Which side chains improve a nanobody design against SecB from Holospora?

The residue that stands out on this site is an arginine on a helix near the end of the target's chain. It offers a positive charge beside a mostly greasy surface, so a binder has to satisfy both. The target is the protein-export protein SecB, a bacterial chaperone that helps keep proteins unfolded until they are exported. The binder is a nanobody. All structures and outcomes here are computed, not measured, and a real experiment could disagree with them.

Target sequence: MQQNFQDPLFSGKTSSSFDGEEAVESGDSVDLDLVFQHIVDCSVECPSPFVLSEQDGKEPETQVSVDVAAEGEGEHFQVVIGIRVEMVKDQKPACIIELKYAGYFLIKNASKDMYPFLLYVNCPNILWPSVRNWIRVVTLECGLPGLQLGSIDFTDILRKKIKDSQQSEA
Starting nanobody: QVKLEESGGGLVQAGGSLRLSCAASGRDFELYNMGWFRQTPGKERELVAAITFYDGSTHYADSVKGRFTISRDNAKSTVYLQMNSLKPEDTAVYYCAARDGYTGENYWGPGTQVTVSS

Numbering is simply sequential along each chain, so it won't match the usual antibody schemes. The arginine is the target's Arg159. In the starting model, the binder's Asp28 and Glu30, both in CDR1, formed salt bridges with it. Leu31 sat beside them against the target's Phe117 and Leu158. In CDR2, Phe53 and Tyr54 lay on the helices around the target's Pro116, while Arg99 in CDR3 paired with the target's Asp113 and lay along Phe10. Below, each mutant is compared with the incumbent, meaning the best design up to that point.

Following Tyr54Phe in CDR2, the complex with the target was predicted to be more stable, and this mutant became the incumbent. Tyr54 had rested on the target's Pro116, Tyr120 and Leu158. Phe54 kept all three and added contact with Lys161, as the modelled pose shifted a little. The likely reason is that a greasy surface suits a ring without a polar hydroxyl.

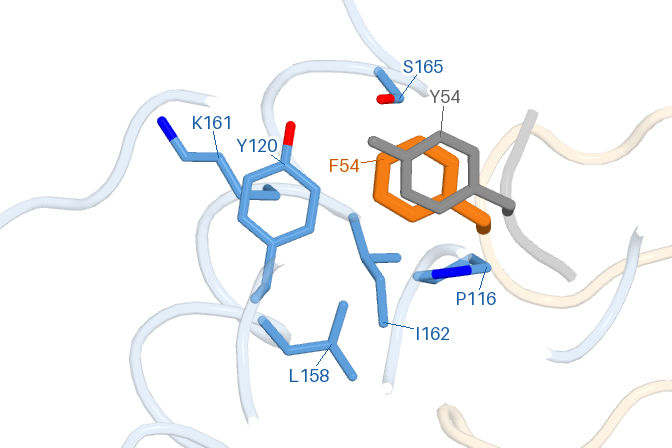
Tyr54Phe, with the old side chain in gray, the new one in orange and target residues including Pro116, Tyr120, Leu158 and Lys161 in blue. Here and below, any dashes link polar atoms that lie close in one sampled model; a bond that most other predictions lack is treated as absent in the text.

The verdict on Thr52Pro, also in CDR2, was reduced predicted binding, so the incumbent stayed. Thr52 had been in contact with the target's Leu9. The model gave no reliable placement for Pro52, so its contacts can't be read. Proline is rigid and can't donate a backbone hydrogen bond, which may have disturbed the loop, but that is only an inference.

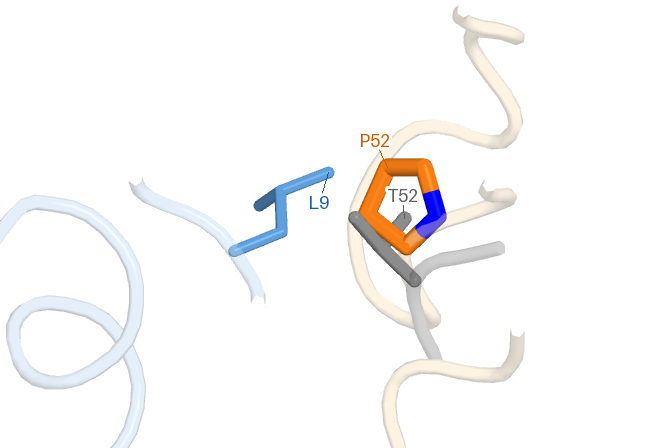
Thr52Pro beside the target's Leu9.

The thing to know about Phe53Tyr is that it was predicted to leave the interaction with the target about as strong as before, and the incumbent was kept. Phe53, in CDR2, had lain against the target's Pro116, Phe117, Leu158 and Ile162. Tyr53 lost Leu158, but its side chain gained a hydrogen bond to the backbone of Asp113. The neighboring Phe54 also picked up Ile162. The gains and the loss probably offset each other.

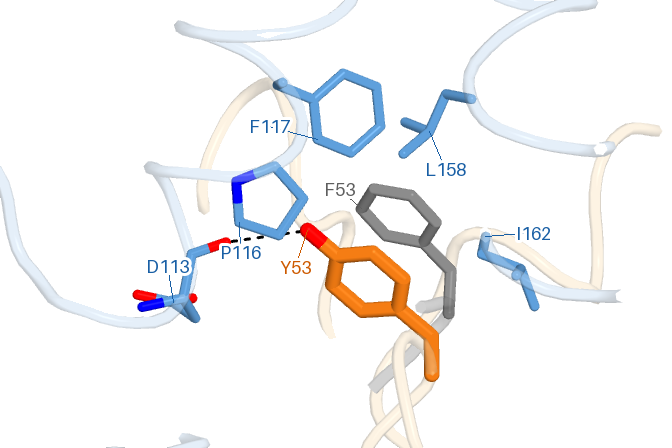
Phe53Tyr among the target's Asp113, Pro116, Phe117, Leu158 and Ile162.

Entry for the double mutant Ala98Leu plus Asn106Ile, both in CDR3: a predicted impaired binder, not carried forward. Ala98 had been only lightly in contact with the target's Phe10, and Asn106 only lightly with Phe10, Lys13 and Thr14. Neither new side chain was placed with confidence. Both are bulkier and greasier than what they replaced, which may have crowded a loose contact, but the pair can't be split into separate effects.

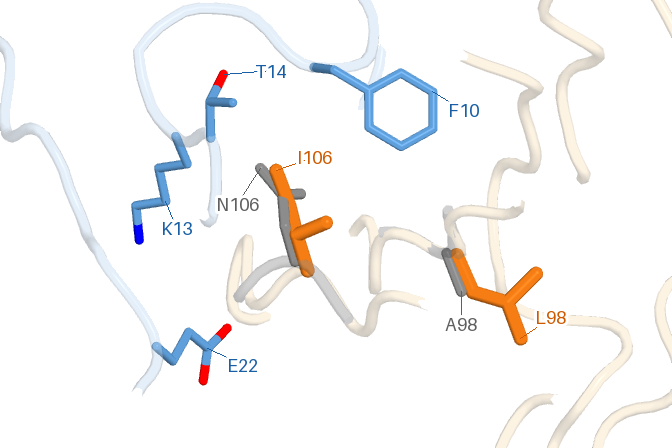
Ala98Leu and Asn106Ile laid onto the earlier design's pose, near the target's Phe10, Lys13, Thr14 and Glu22.

For Gly56Met in CDR2, the predicted change in binding was essentially none, and the incumbent stayed. Gly56 had just brushed the target's Glu169. Met56 just brushed Gln166 instead, while the pose shifted and Phe54 let go of Lys161. Met56 gained so little contact that the flat result is unsurprising; this position seems to sit at the edge of the interface.

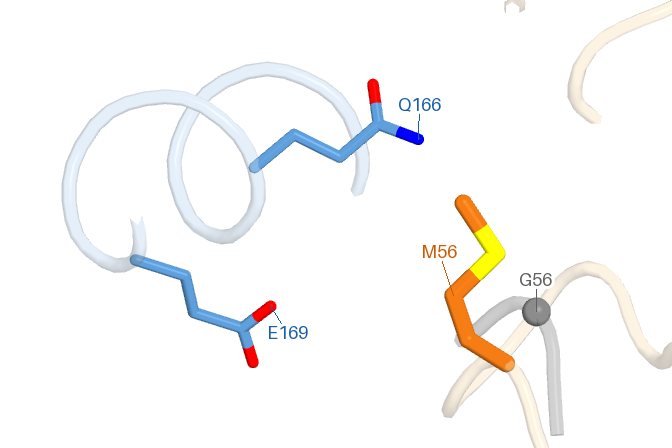
Gly56Met near the target's Gln166 and Glu169.

Computed against the incumbent, Leu31Val in CDR1 was strongly negative for binding, so it was dropped. Leu31 had been lying on the target's Leu158 and Arg159. Val31 had no dependable modelled position, so the contacts don't show what went wrong. Valine is just as greasy but smaller, so the plainest inference is that it filled the space less well.

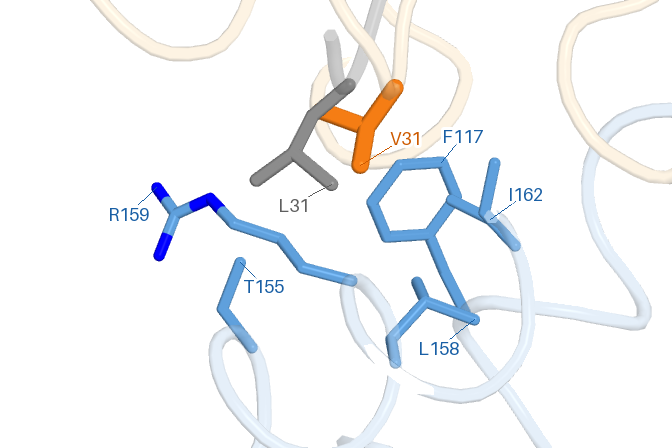
Leu31Val facing the target's Phe117, Thr155, Leu158, Arg159 and Ile162.

Following Leu31Glu together with Phe53Lys, the complex with the target was predicted to be far less stable, and the incumbent remained. Leu31 had covered the target's Leu158 and Arg159, and Phe53 had covered Pro116, Phe117, Leu158 and Ile162. Neither replacement was placed reliably. Two greasy side chains had given way to charged ones on a largely greasy surface, which probably cost a lot. How much each contributed is unknown.

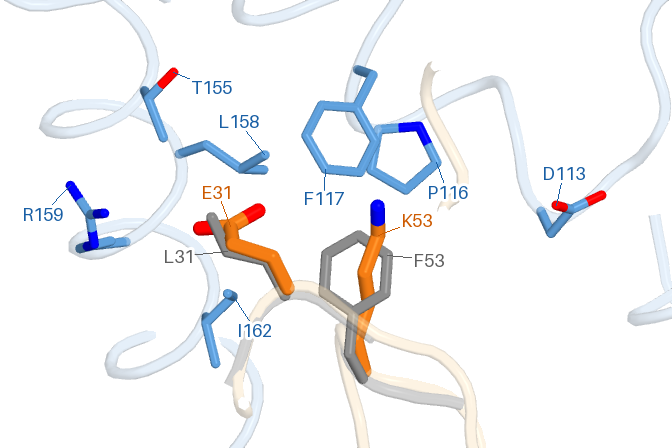
Leu31Glu and Phe53Lys laid onto the earlier design's pose, around the target's Pro116, Phe117, Leu158, Arg159 and Ile162.

The verdict on Asp55Lys in CDR2 was reduced predicted binding, and the incumbent was kept. Asp55 had been lightly in touch with the target's Ser165 and Glu169, whereas Lys55 held no steady contact. The pose also shifted: Phe53 lost Leu158, Phe54 lost Lys161, and Arg99 lost its hydrogen bond to the backbone of Leu9. Charge alone would have favored lysine near Glu169, so those losses elsewhere are the better clue.

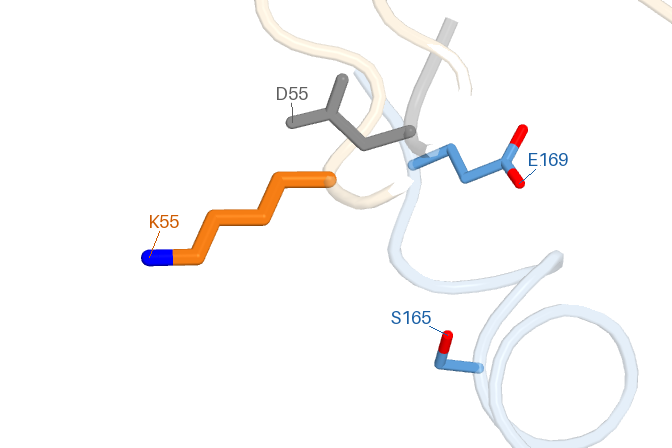
Asp55Lys near the target's Ser165 and Glu169.

The thing to know about Asp28Tyr, in CDR1, is that it was predicted to weaken the interaction with the target, so it went no further. Asp28 had formed a salt bridge with the target's Arg159. Tyr28 wasn't confidently placed, but tyrosine carries no negative charge and can't replace that salt bridge. That loss is the likeliest reason for the drop.

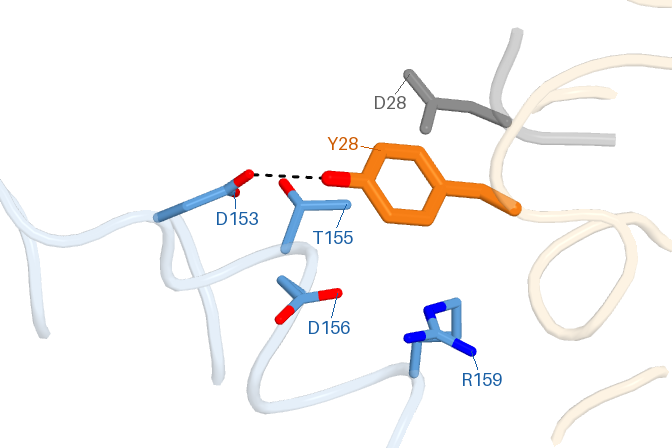
Asp28Tyr near the target's Asp153, Thr155, Asp156 and Arg159.

Entry for the double mutant Leu31Phe plus Tyr102Gly, in CDR1 and CDR3: a predicted improved binder, and the new incumbent. Leu31 had touched the target's Leu158 and Arg159; Phe31 covered those plus Phe117, Thr155 and Ile162. Tyr102 had rested on Phe117, while Gly102 only grazed Phe117 and Met114. The pose shifted, Asn33 gained contact with Leu9 and a hydrogen bond to Asp113, and Arg99 gained one to Ser111. The larger ring at 31 may have helped, but the two mutations came together, so neither gets sole credit.

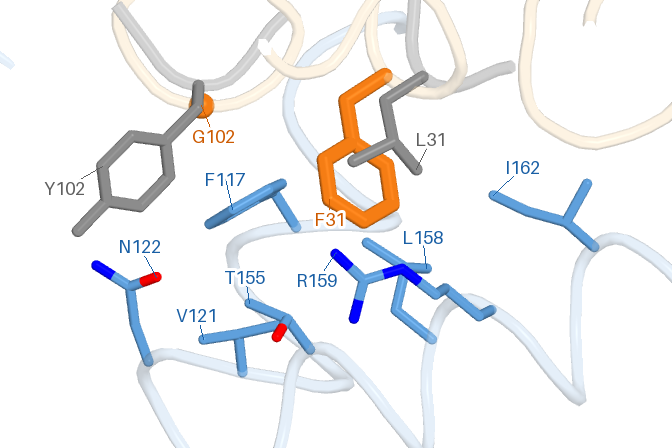
Leu31Phe and Tyr102Gly around the target's Phe117, Asn122, Leu158, Arg159 and Ile162.

For Phe54Leu plus Asn106Leu, in CDR2 and CDR3, the predicted change in binding was a large decrease, and the incumbent stayed. Phe54 had been lying across the target's Pro116, Tyr120, Leu158, Lys161 and Ile162, while Asn106 only skimmed Phe10. The model placed neither leucine with confidence. Losing the broad aromatic ring at 54 is a reasonable suspect, though the paired mutation at 106 means that isn't proven.

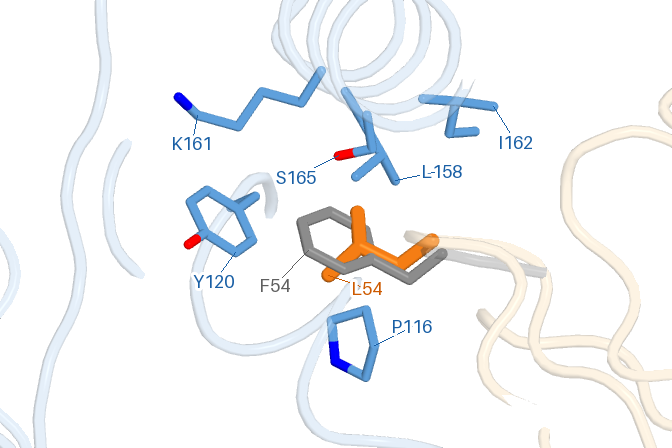
Phe54Leu among the target's Pro116, Tyr120, Leu158, Lys161, Ile162 and Ser165.

Computed against the incumbent, Asn33Arg in CDR1 was negative for binding, and it was not kept. Asn33 had touched the target's Leu9 and hydrogen-bonded to Asp113. Arg33 lay against Phe18 and Asp113 instead, without that hydrogen bond. The pose shifted, and the binder's Arg45 lost its contact with Phe18. The longer side chain seems to have swapped a compact set of contacts for a poorer one, even with an acidic residue close by.

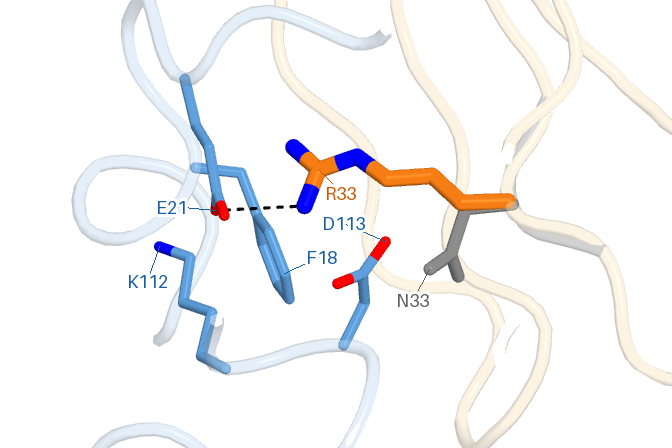
Asn33Arg, with the old binder laid onto the new pose, near the target's Phe18, Glu21, Lys112 and Asp113.

Following Thr52Asn in CDR2, the complex with the target was predicted to be more stable, and this mutant became the incumbent. In the design it was made from, Thr52 no longer had a steady contact with the target, and Asn52 only grazed Gln166. The clearer change was next door, where the backbone of Phe54 gained a hydrogen bond to Gln166. Asparagine may have helped the loop settle, but the contacts don't establish how.

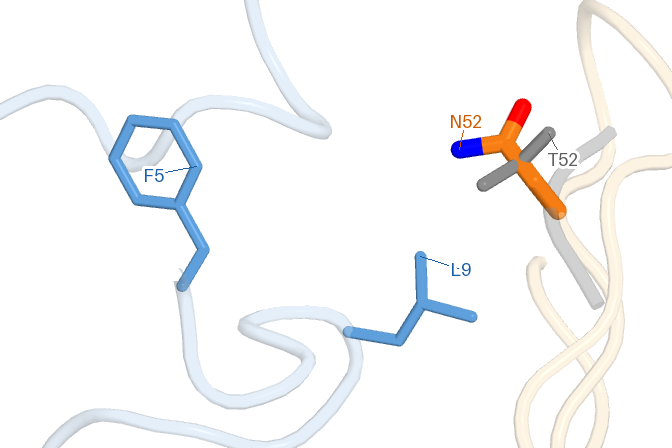
Thr52Asn near the target's Phe5 and Leu9.

The verdict on Arg99Asn in CDR3 was reduced predicted binding, so the incumbent stayed. Arg99 had lain on the target's Leu9 and Phe10, formed a salt bridge with Asp113, and hydrogen-bonded to Ser111 and to the backbone of Ser11. Asn99 only skimmed Leu9 and Asp113. Phe53 did gain contact with Phe117, but evidently not enough to compensate. Asparagine is shorter and uncharged, so it probably couldn't do the arginine's several jobs.

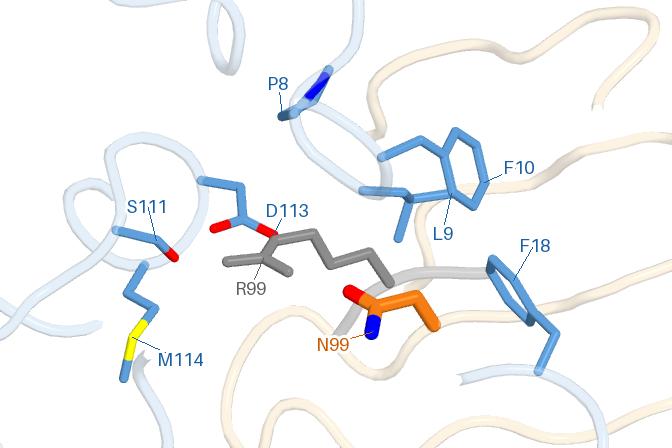
Arg99Asn near the target's Leu9, Phe10, Ser111 and Asp113.

The thing to know about Phe31Tyr, in CDR1, is that it was predicted to weaken the interaction with the target severely, and it was not carried forward. Phe31 had covered the target's Phe117, Thr155, Leu158, Arg159 and Ile162. Tyr31 kept Phe117, Leu158 and Ile162 and gained a hydrogen bond to Arg159. However, the pose shifted, Asp28 lost its salt bridge with that same arginine, and Trp108 lost Phe18. The added hydroxyl probably upset the arrangement around Arg159.

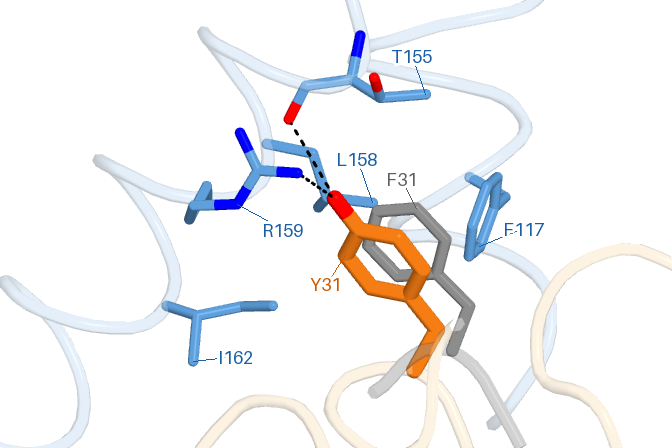
Phe31Tyr among the target's Phe117, Thr155, Leu158, Arg159 and Ile162.

Entry for the Gly35Phe mutant, at the end of CDR1: a predicted impaired binder, leaving the incumbent in place. Gly35 had only grazed the target's Phe10. Phe35 reached Phe18 instead, but the pose shifted and the binder's Phe37 lost its contact with Phe10. A large ring where there had been no side chain probably pushed its surroundings out of place.

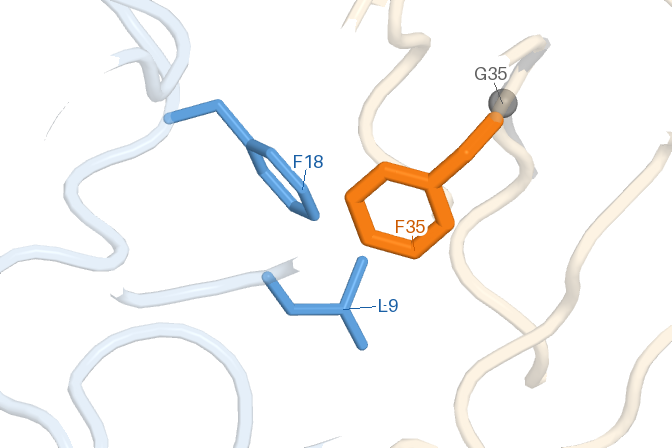
Gly35Phe, with the old binder laid onto the new pose, near the target's Leu9 and Phe18.

The overall best was therefore the Thr52Asn mutant, which also carried Tyr54Phe, Leu31Phe and Tyr102Gly. It was predicted to bind far better than the starting design, with moderate confidence in its modelled interface.

Best design: QVKLEESGGGLVQAGGSLRLSCAASGRDFEFYNMGWFRQTPGKERELVAAINFFDGSTHYADSVKGRFTISRDNAKSTVYLQMNSLKPEDTAVYYCAARDGGTGENYWGPGTQVTVSS

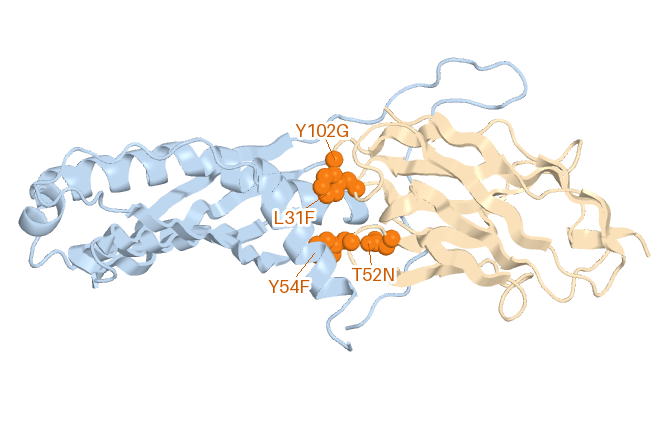
The whole final complex, with the target in pale blue, the binder in pale orange and the side chains that differ from the start as orange spheres.

So what does this target want from a binder? Around Pro116, Leu158 and Ile162, the predictions favor flat, greasy aromatics. Phenylalanine did best at 54, ahead of tyrosine; leucine there fared badly, though alongside another mutation. At 31 they also favor phenylalanine, since valine and tyrosine each cost a lot, but its gain over leucine arrived together with Tyr102Gly. Position 53 accepted phenylalanine or tyrosine equally, and the only lysine tested there came paired with Leu31Glu in a very poor mutant.

Around the charged spots, the predictions favor keeping Asp28 opposite the target's Arg159 and a long, positive arginine at 99 to reach Asp113 and the loop near Leu9 and Phe10. Glu30 also pairs with Arg159 in the model, but it was never varied. Asn33 looks better than arginine, and Asp55 better than lysine.

At 52, asparagine was favored over threonine, while proline, tried in an earlier design, was not. Position 56 tolerated both glycine and methionine. I'd avoid bulk at 35, and be wary of large greasy residues at 98 and 106, although those two were only tested in combinations. The broader lesson is that a locally sensible contact isn't enough: Tyr31 gained a hydrogen bond to Arg159 and was still predicted to be much worse, because a new side chain also has to preserve its neighbors' contacts.